# Shaping a minibinder against an ArsR-type helix-turn-helix protein

The target is an HTH ArsR-type domain-containing protein, or possibly one domain of it, from Candidatus Uhrbacteria bacterium RIFCSPLOWO2_01_FULL_47_24. The site spans its N-terminal helix, the loop and helical turn that follow, a lysine from mid-chain, and its C-terminal helix.

Target sequence: MKELTKCLKALANERRLRILQELAKHEPLPINRVAKRIGLSLKSTSKHIQKLVECDFICRKQSSLWIWCTLNRQHPILQSLLKHFKK

The binder is a helical miniprotein of 92 residues that meets the site with its second and third helices.

Starting design: SEEELEKMLEEFEKLAESIKKKLQKLVAKVEKGDEEAAKEFEKVSDIFFKGFIELMNKFKEEKDQDKIFSVFMRLLKDMPPYLEKYEEIEDQ

The two are predicted to dock like this:
Amino acid sequence: MKELTKCLKALANERRLRILQELAKHEPLPINRVAKRIGLSLKSTSKHIQKLVECDFICRKQSSLWIWCTLNRQHPILQSLLKHFKK
Amino acid sequence: SEEELEKMLEEFEKLAESIKKKLQKLVAKVEKGDEEAAKEFEKVSDIFFKGFIELMNKFKEEKDQDKIFSVFMRLLKDMPPYLEKYEEIEDQ
């Protein structure tokens, strides 16, 4: 209950919703490209992405010089959110 | 049933409005470092999220869940920006 509530609270932030929208359209994206697309610093973007990773909304993969971000499209809450974005 | 879902969503919307007003009053106290207000803020905000979870657990049909989620997102977006402000305070 508390862990699920914490992850629902992650959706109560417009910057994190924007990150999810950008990945839905353009994944995979390196983290610096995500920062550029949403107009935030790399540090601020990384903090938001970490919260989304902790809730399994986003998968991070380090490949040499780049950290790549993708959506965990198997996540039931994310599936509902993606349907909501299309409306 | 559709009638039951509509009634419970109406109740959820009224609950969300009450919660919004209470969170608005609490965030100012939390900014001042009021630890009791911070505990109350968490309890009150949890009621909103638990209400959503209870609806999703009760109505398992995909179309019902889509409707519940849509209402939840609308209410979350209309919830005072105090949820974001509270997060900023807790991150400091």

Every structure and every effect on binding described here is computed, not measured. Each trial edits the reference, meaning the best design so far, and is judged against it.

## The surface facing the target's N-terminal helix

The binder's Phe49, in helix 2, rests against target Thr5, Leu8 and Lys9, while its Glu62, in helix 3, forms a salt bridge with target Lys83. What does F49L + E62I do? The pair is predicted to weaken binding greatly, and the binder can no longer be placed with confidence. A ring and a charge disappear together, so this trial cannot divide the blame.

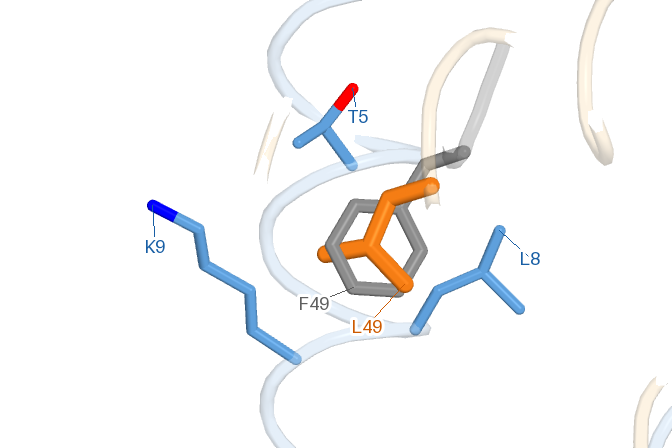
F49L beside target Thr5, Leu8 and Lys9, with the old side chain gray, the new one orange and target residues blue, as in all close-ups. The close-ups each come from a single predicted structure, whose polar contacts are dashed; the text counts only contacts that most of the models share.

How about F49L + L83F, which changes the same phenylalanine along with the helix 3 leucine touching target Ala12? This combination is expected to hurt badly, and no reliable arrangement of the complex emerges. Suspicion falls on F49L, common to both trials, although neither isolates it.

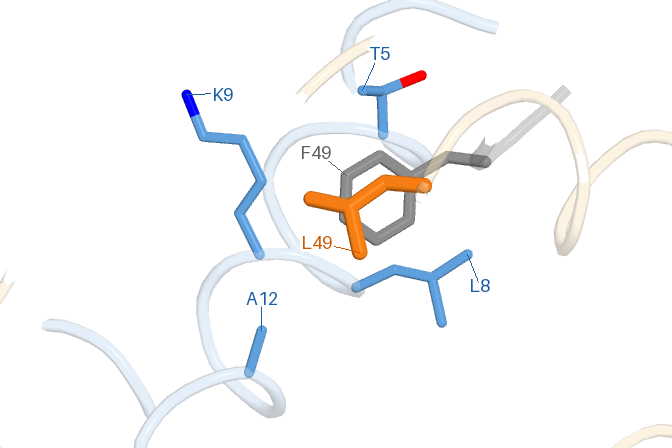
F49L with target Thr5, Leu8, Lys9 and Ala12.

Binder Ile53 contacts target Met1, Leu4 and Leu8, and binder Glu84 lies against target Asn13 while hydrogen bonding to the backbone of target Glu14. What follows from I53V + E84L? Together they are predicted to be harmless, with no clear gain, so the reference stays. Val53 meets target Leu4 and Thr5, and Leu84 leans on target Glu14 without the hydrogen bond. Nearby contacts reshuffle, and the gains may simply offset the losses.

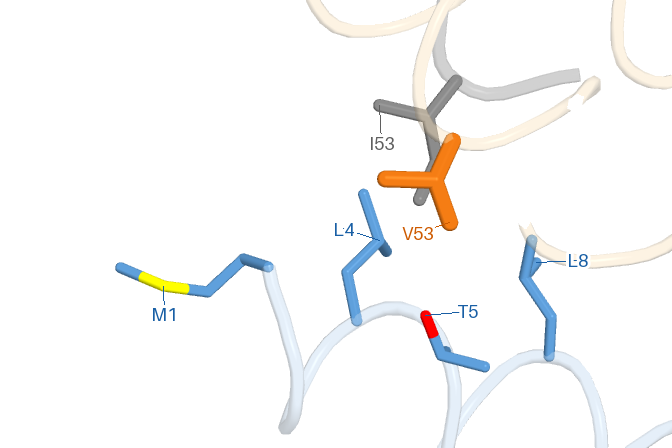
I53V with target Met1, Leu4, Thr5 and Leu8.

The binder's Asp46, in helix 2, makes a salt bridge with target Lys9. Does D46E, which keeps the charge and adds one methylene, matter? It is expected to reduce affinity. Glu46 touches target Thr5 and no longer bridges to the lysine. Farther away, binder Glu84 loses its hydrogen bond and binder Asp91 its salt bridge with target Lys51. The longer side chain probably puts the charge in a less useful place.

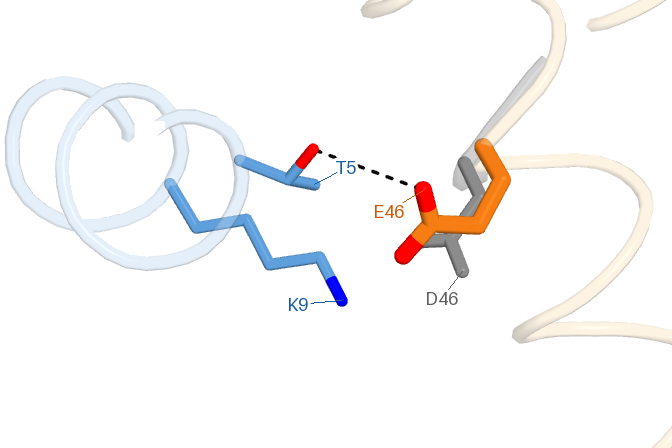
D46E with target Thr5 and Lys9.

What happens when F49M alone puts a flexible, nonpolar chain in place of the ring over target Thr5, Leu8 and Lys9? The edit is predicted to destabilize the complex severely, leaving the binder's position uncertain. This time the effect belongs to position 49. Hydrophobicity seems insufficient here, perhaps because a broad, rigid ring covers three residues in a way that methionine cannot.

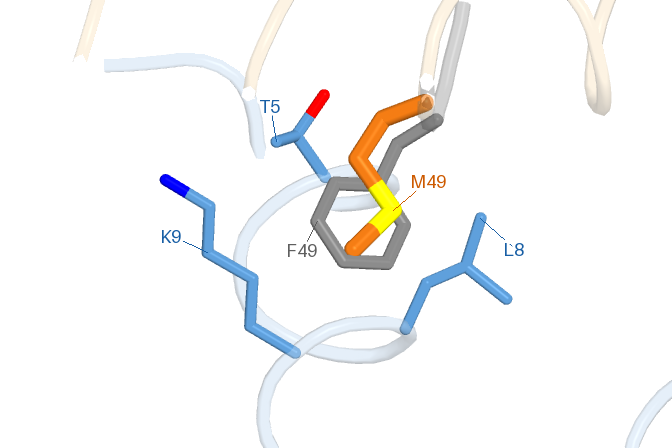
F49M with target Thr5, Leu8 and Lys9.

## Helix 3 and its neighbors across the interface

Binder Phe69 sits against Ser80, Leu81 and His84 of the target's C-terminal helix. How does F69R fare? It is predicted to be very harmful, and no dependable binding mode is found. Arginine would bring a positive charge to a largely nonpolar contact, where shedding its surrounding water is likely to be costly.

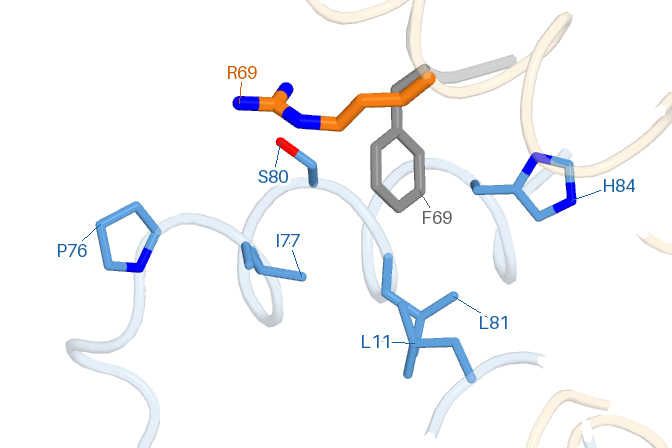
F69R, laid onto the earlier design's pose, with target Leu11, Ile77, Ser80, Leu81 and His84.

Binder Leu83 has one partner, target Ala12. What does L83F do by itself? It is predicted to strengthen binding, and this design becomes the reference. Phe83 still contacts Ala12, whose small side chain plausibly leaves room for a ring to cover more surface. The result also points to F49L as the likely trouble when the two edits are combined.

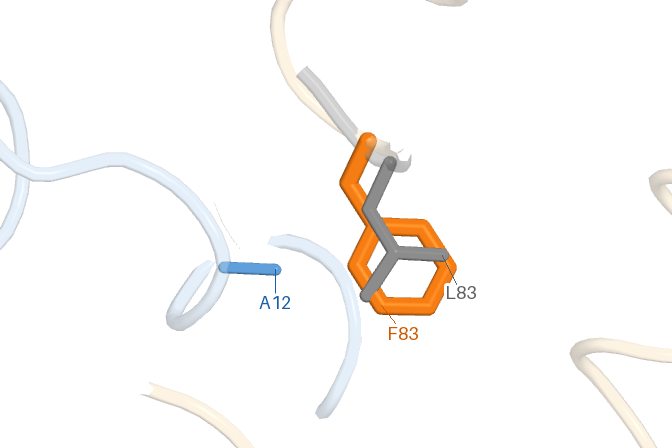
L83F with target Ala12.

With Phe83 carried forward, what is the effect of F49I, a branched aliphatic side chain where the ring meets target Thr5, Leu8 and Lys9? It is expected to reduce affinity sharply, and the modelled docking becomes unreliable. Isoleucine is strongly hydrophobic, but its bulk lies near the backbone and probably cannot fill the same space.

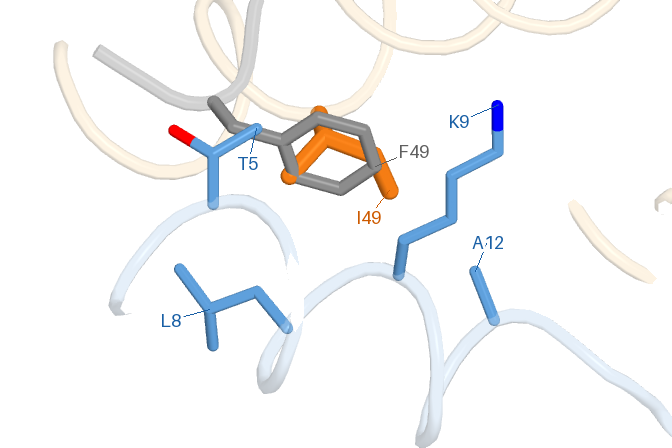
F49I with target Thr5, Leu8, Lys9 and Ala12.

Binder Glu84 touches target Asn13 and hydrogen bonds to the backbone of target Glu14, whose side chain carries a like charge close by. Where does the neutral replacement E84N lead? It is predicted to weaken binding. Asn84 keeps both contacts, although binder Leu76 parts from target Leu11. The local contacts do not explain the decline, but removing a possible repulsion evidently does not guarantee a gain.

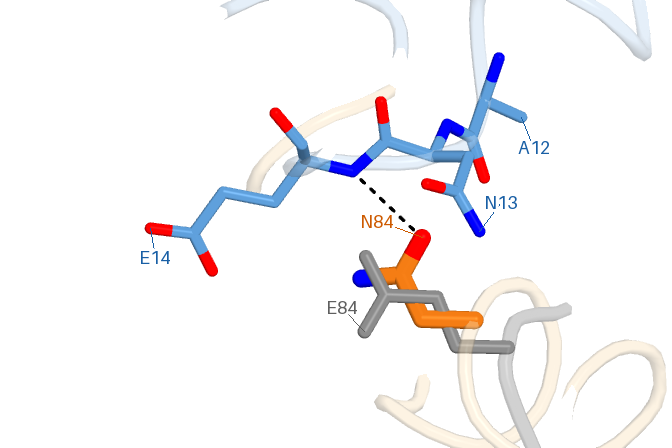
E84N with target Ala12, Asn13 and Glu14.

What if F83N replaces the binder's ring on target Ala12 with a small amide? The edit is expected to hurt. Asn83 only grazes target Lys9 and Ala12, and binder Glu84 loses its hydrogen bond. Binder Ile89 finds target Lys47, His48 and Lys51, without making up the difference. The predicted order of phenylalanine, leucine, then asparagine suggests that position 83 rewards nonpolar bulk.

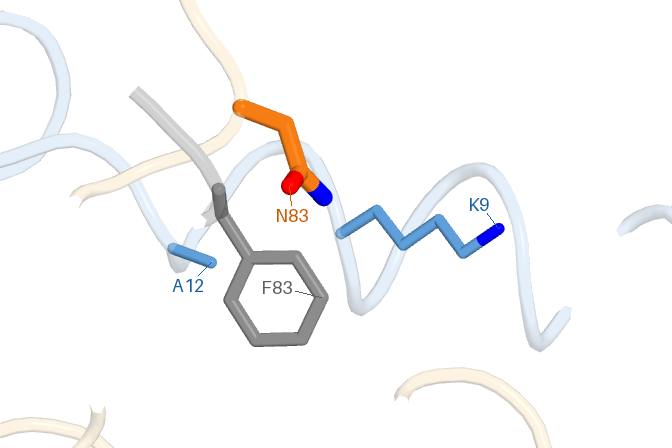
F83N with target Lys9 and Ala12.

Binder Met73 reaches target Leu17, Leu81 and His84, while Phe49 covers target Thr5, Leu8 and Lys9. What comes of F49I + M73L? A large loss of affinity is predicted, with no trustworthy placement of the binder. F49I does this by itself, so we learn only that M73L does not rescue it.

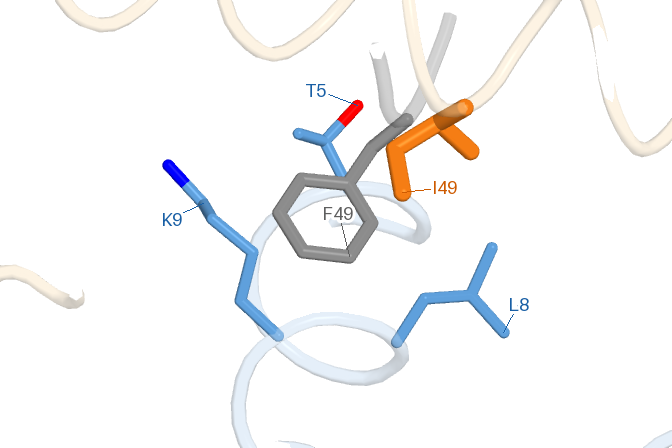
F49I with target Thr5, Leu8 and Lys9.

How does E84M, long and uncharged, compare with the glutamate that contacts target Asn13 and the Glu14 backbone? It is predicted to be harmful. Met84 lies against both residues without the hydrogen bond, while binder Glu87 gains one to target Asn13. The lost bond is at most a partial explanation, since asparagine keeps it and also declines, while leucine loses it and is tolerated alongside I53V.

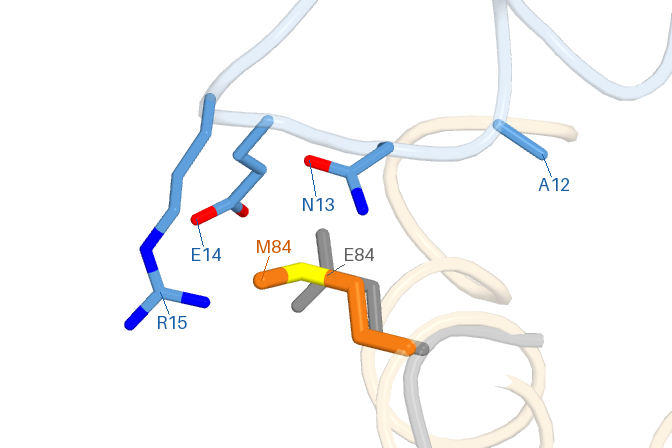
E84M with target Ala12, Asn13, Glu14 and Arg15.

## The patch at target Leu8 and Lys9, and the helix away from it

Binder Asp46 pairs with target Lys9, and binder Phe72, in helix 3, contacts target Leu8. What is the result of D46E + F72Y? The two are predicted to destabilize the complex. Glu46 merely brushes target Thr5 and Lys9, Tyr72 keeps its contact and adds a hydrogen bond to the Leu8 backbone, and binder Leu76 loses target Leu11. D46E is already unfavorable alone, so the tyrosine's own effect remains unknown.

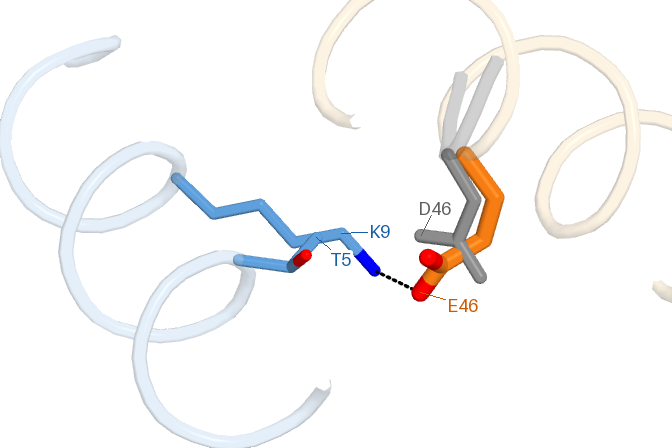
D46E with target Thr5 and Lys9.

What does F49V, a compact hydrophobe, do in place of the ring against target Thr5, Leu8 and Lys9? It is expected to hurt a great deal, and the partners have no convincing fit. Valine probably leaves much of the patch uncovered, in keeping with the other nonaromatic replacements.

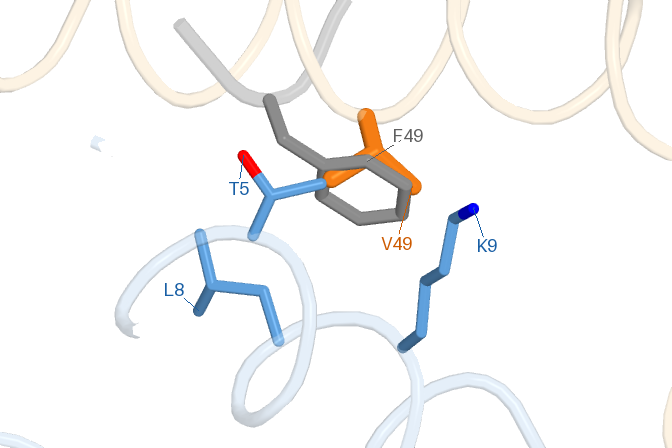
F49V with target Thr5, Leu8 and Lys9.

The binder's Glu3 and Ala16 lie in helix 1, and neither has a lasting contact with the target. What should we expect from E3P + A16G? The pair is predicted to be helpful, and both edits join the reference. Neither new residue touches the target steadily, but binder Pro80 now meets target Ala12 and Glu14. A subtle shift of the helices could be responsible, though the contacts reveal no cause and neither edit can be credited alone.

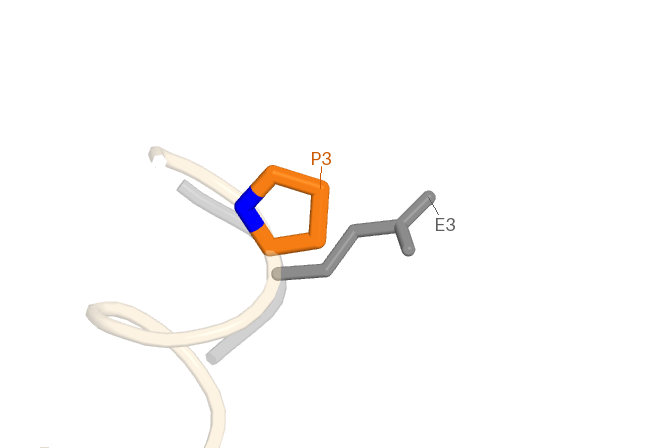
E3P, with no target residue close enough to be drawn.

What happens when D46L swaps the acid paired with target Lys9 for a nonpolar side chain of similar shape? The edit is predicted to weaken binding drastically, and the binder's location becomes doubtful. Leucine cannot form a salt bridge. Taken with the glutamate result, this suggests that both charge and reach matter at position 46.

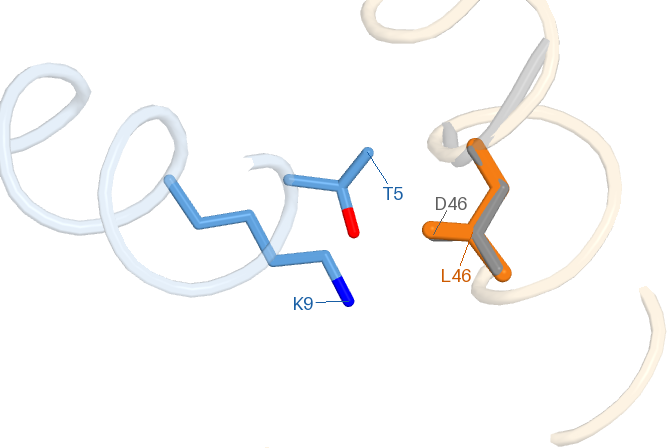
D46L, laid onto the earlier design's pose, with target Thr5 and Lys9.

## Around the target's Ala12 and Asn13 loop

Binder Glu84 still contacts target Asn13 and the Glu14 backbone. How does E84N behave now that the reference has an altered helix 1? It is expected to reduce affinity greatly. Asn84 retains Asn13 but loses the hydrogen bond, and binder Pro80 loses target Ala12 and Glu14. The penalty may be larger here because those newly gained contacts go too, so an edit's cost can depend on its background.

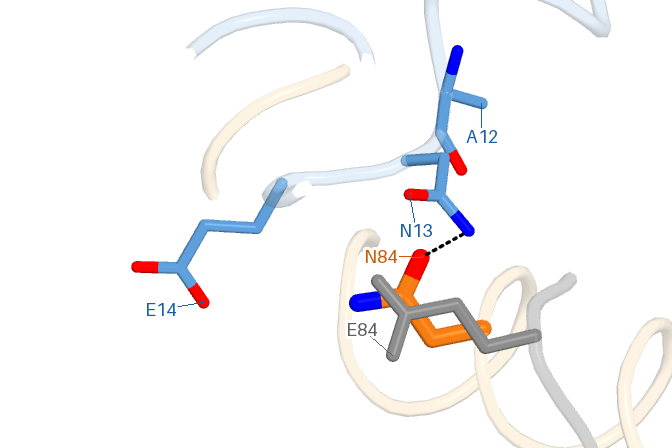
E84N with target Ala12, Asn13 and Glu14.

Binder Glu87 forms salt bridges with target Arg16 and Lys51 and also lies against that lysine. What does E87V do? It is predicted to destabilize the complex substantially. Val87 holds no steady contact, and binder Pro80 again leaves target Ala12 and Glu14. An acid between two positive groups probably secures this end of helix 3, which a short, neutral side chain cannot do.

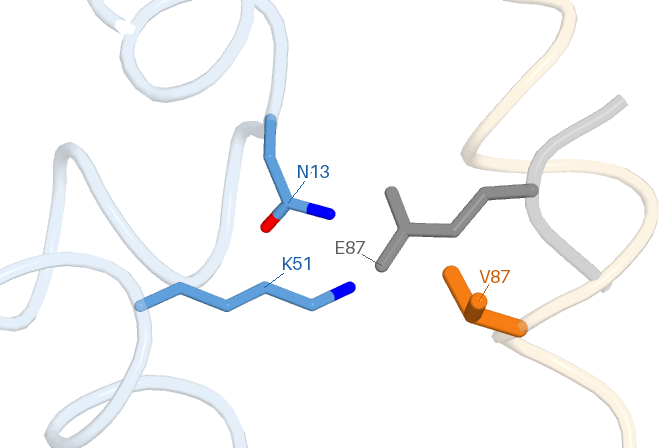
E87V with target Asn13 and Lys51, the old binder laid onto the new pose.

Binder Pro80, within helix 3, touches target Ala12 and Glu14. What is the effect of P80I? It is expected to enhance affinity, and the edit is kept. Ile80 holds both contacts and adds target Asn13. Its larger side chain probably covers the loop better, and the backbone NH that proline lacks may also steady the helix.

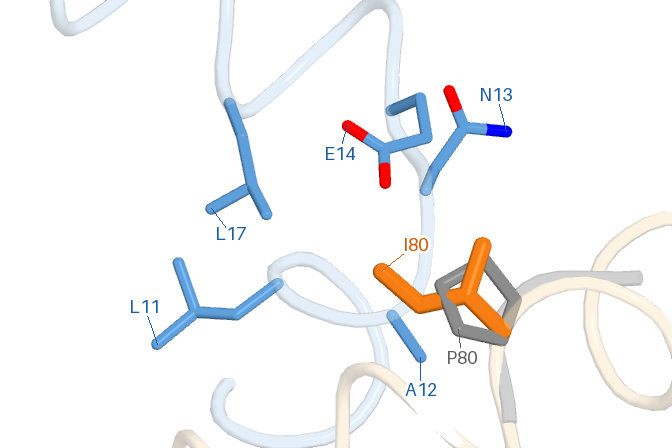
P80I with target Leu11, Ala12, Asn13, Glu14 and Leu17.

## The interface as a whole

The best design overall carries E3P + A16G + P80I + L83F. It is predicted to bind far more strongly than the starting design, with a confidently modelled interface.

Final design: SEPELEKMLEEFEKLGESIKKKLQKLVAKVEKGDEEAAKEFEKVSDIFFKGFIELMNKFKEEKDQDKIFSVFMRLLKDMIPYFEKYEEIEDQ

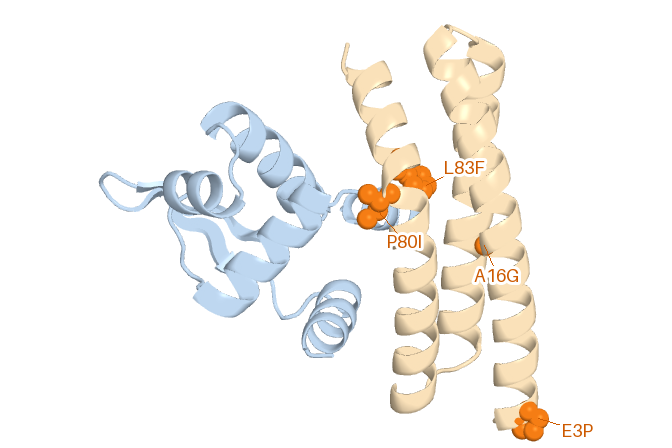
The whole final complex, with the target pale blue, the binder pale orange and side chains that differ from the start as orange spheres.

The predictions favor a nonpolar center with acids around its rim. On the binder, they favor keeping Phe49 over target Thr5, Leu8 and Lys9, and Phe69 against target Ser80, Leu81 and His84. Near target Ala12 they reward generous hydrophobic side chains, isoleucine at 80 and phenylalanine at 83. Binder Phe52, Ile53, Phe72, Met73 and Leu76 complete the center, although none is tested alone.

At the rim, the predictions favor binder Glu87 between target Arg16 and Lys51, and binder Glu84 at the target's Glu14 backbone. Aspartate is the preferred residue tried at 46, even though the final model shows only binder Glu42 bridging to target Lys9. Binder Glu62 and Asp66 pair with target Lys83, but their separate worth is not established.

The changes to avoid, by these predictions, are a nonaromatic residue at 49, a positive charge at 69, a small polar residue at 83, asparagine or methionine at 84, a longer or nonpolar side chain at 46, and the loss of the acid at 87.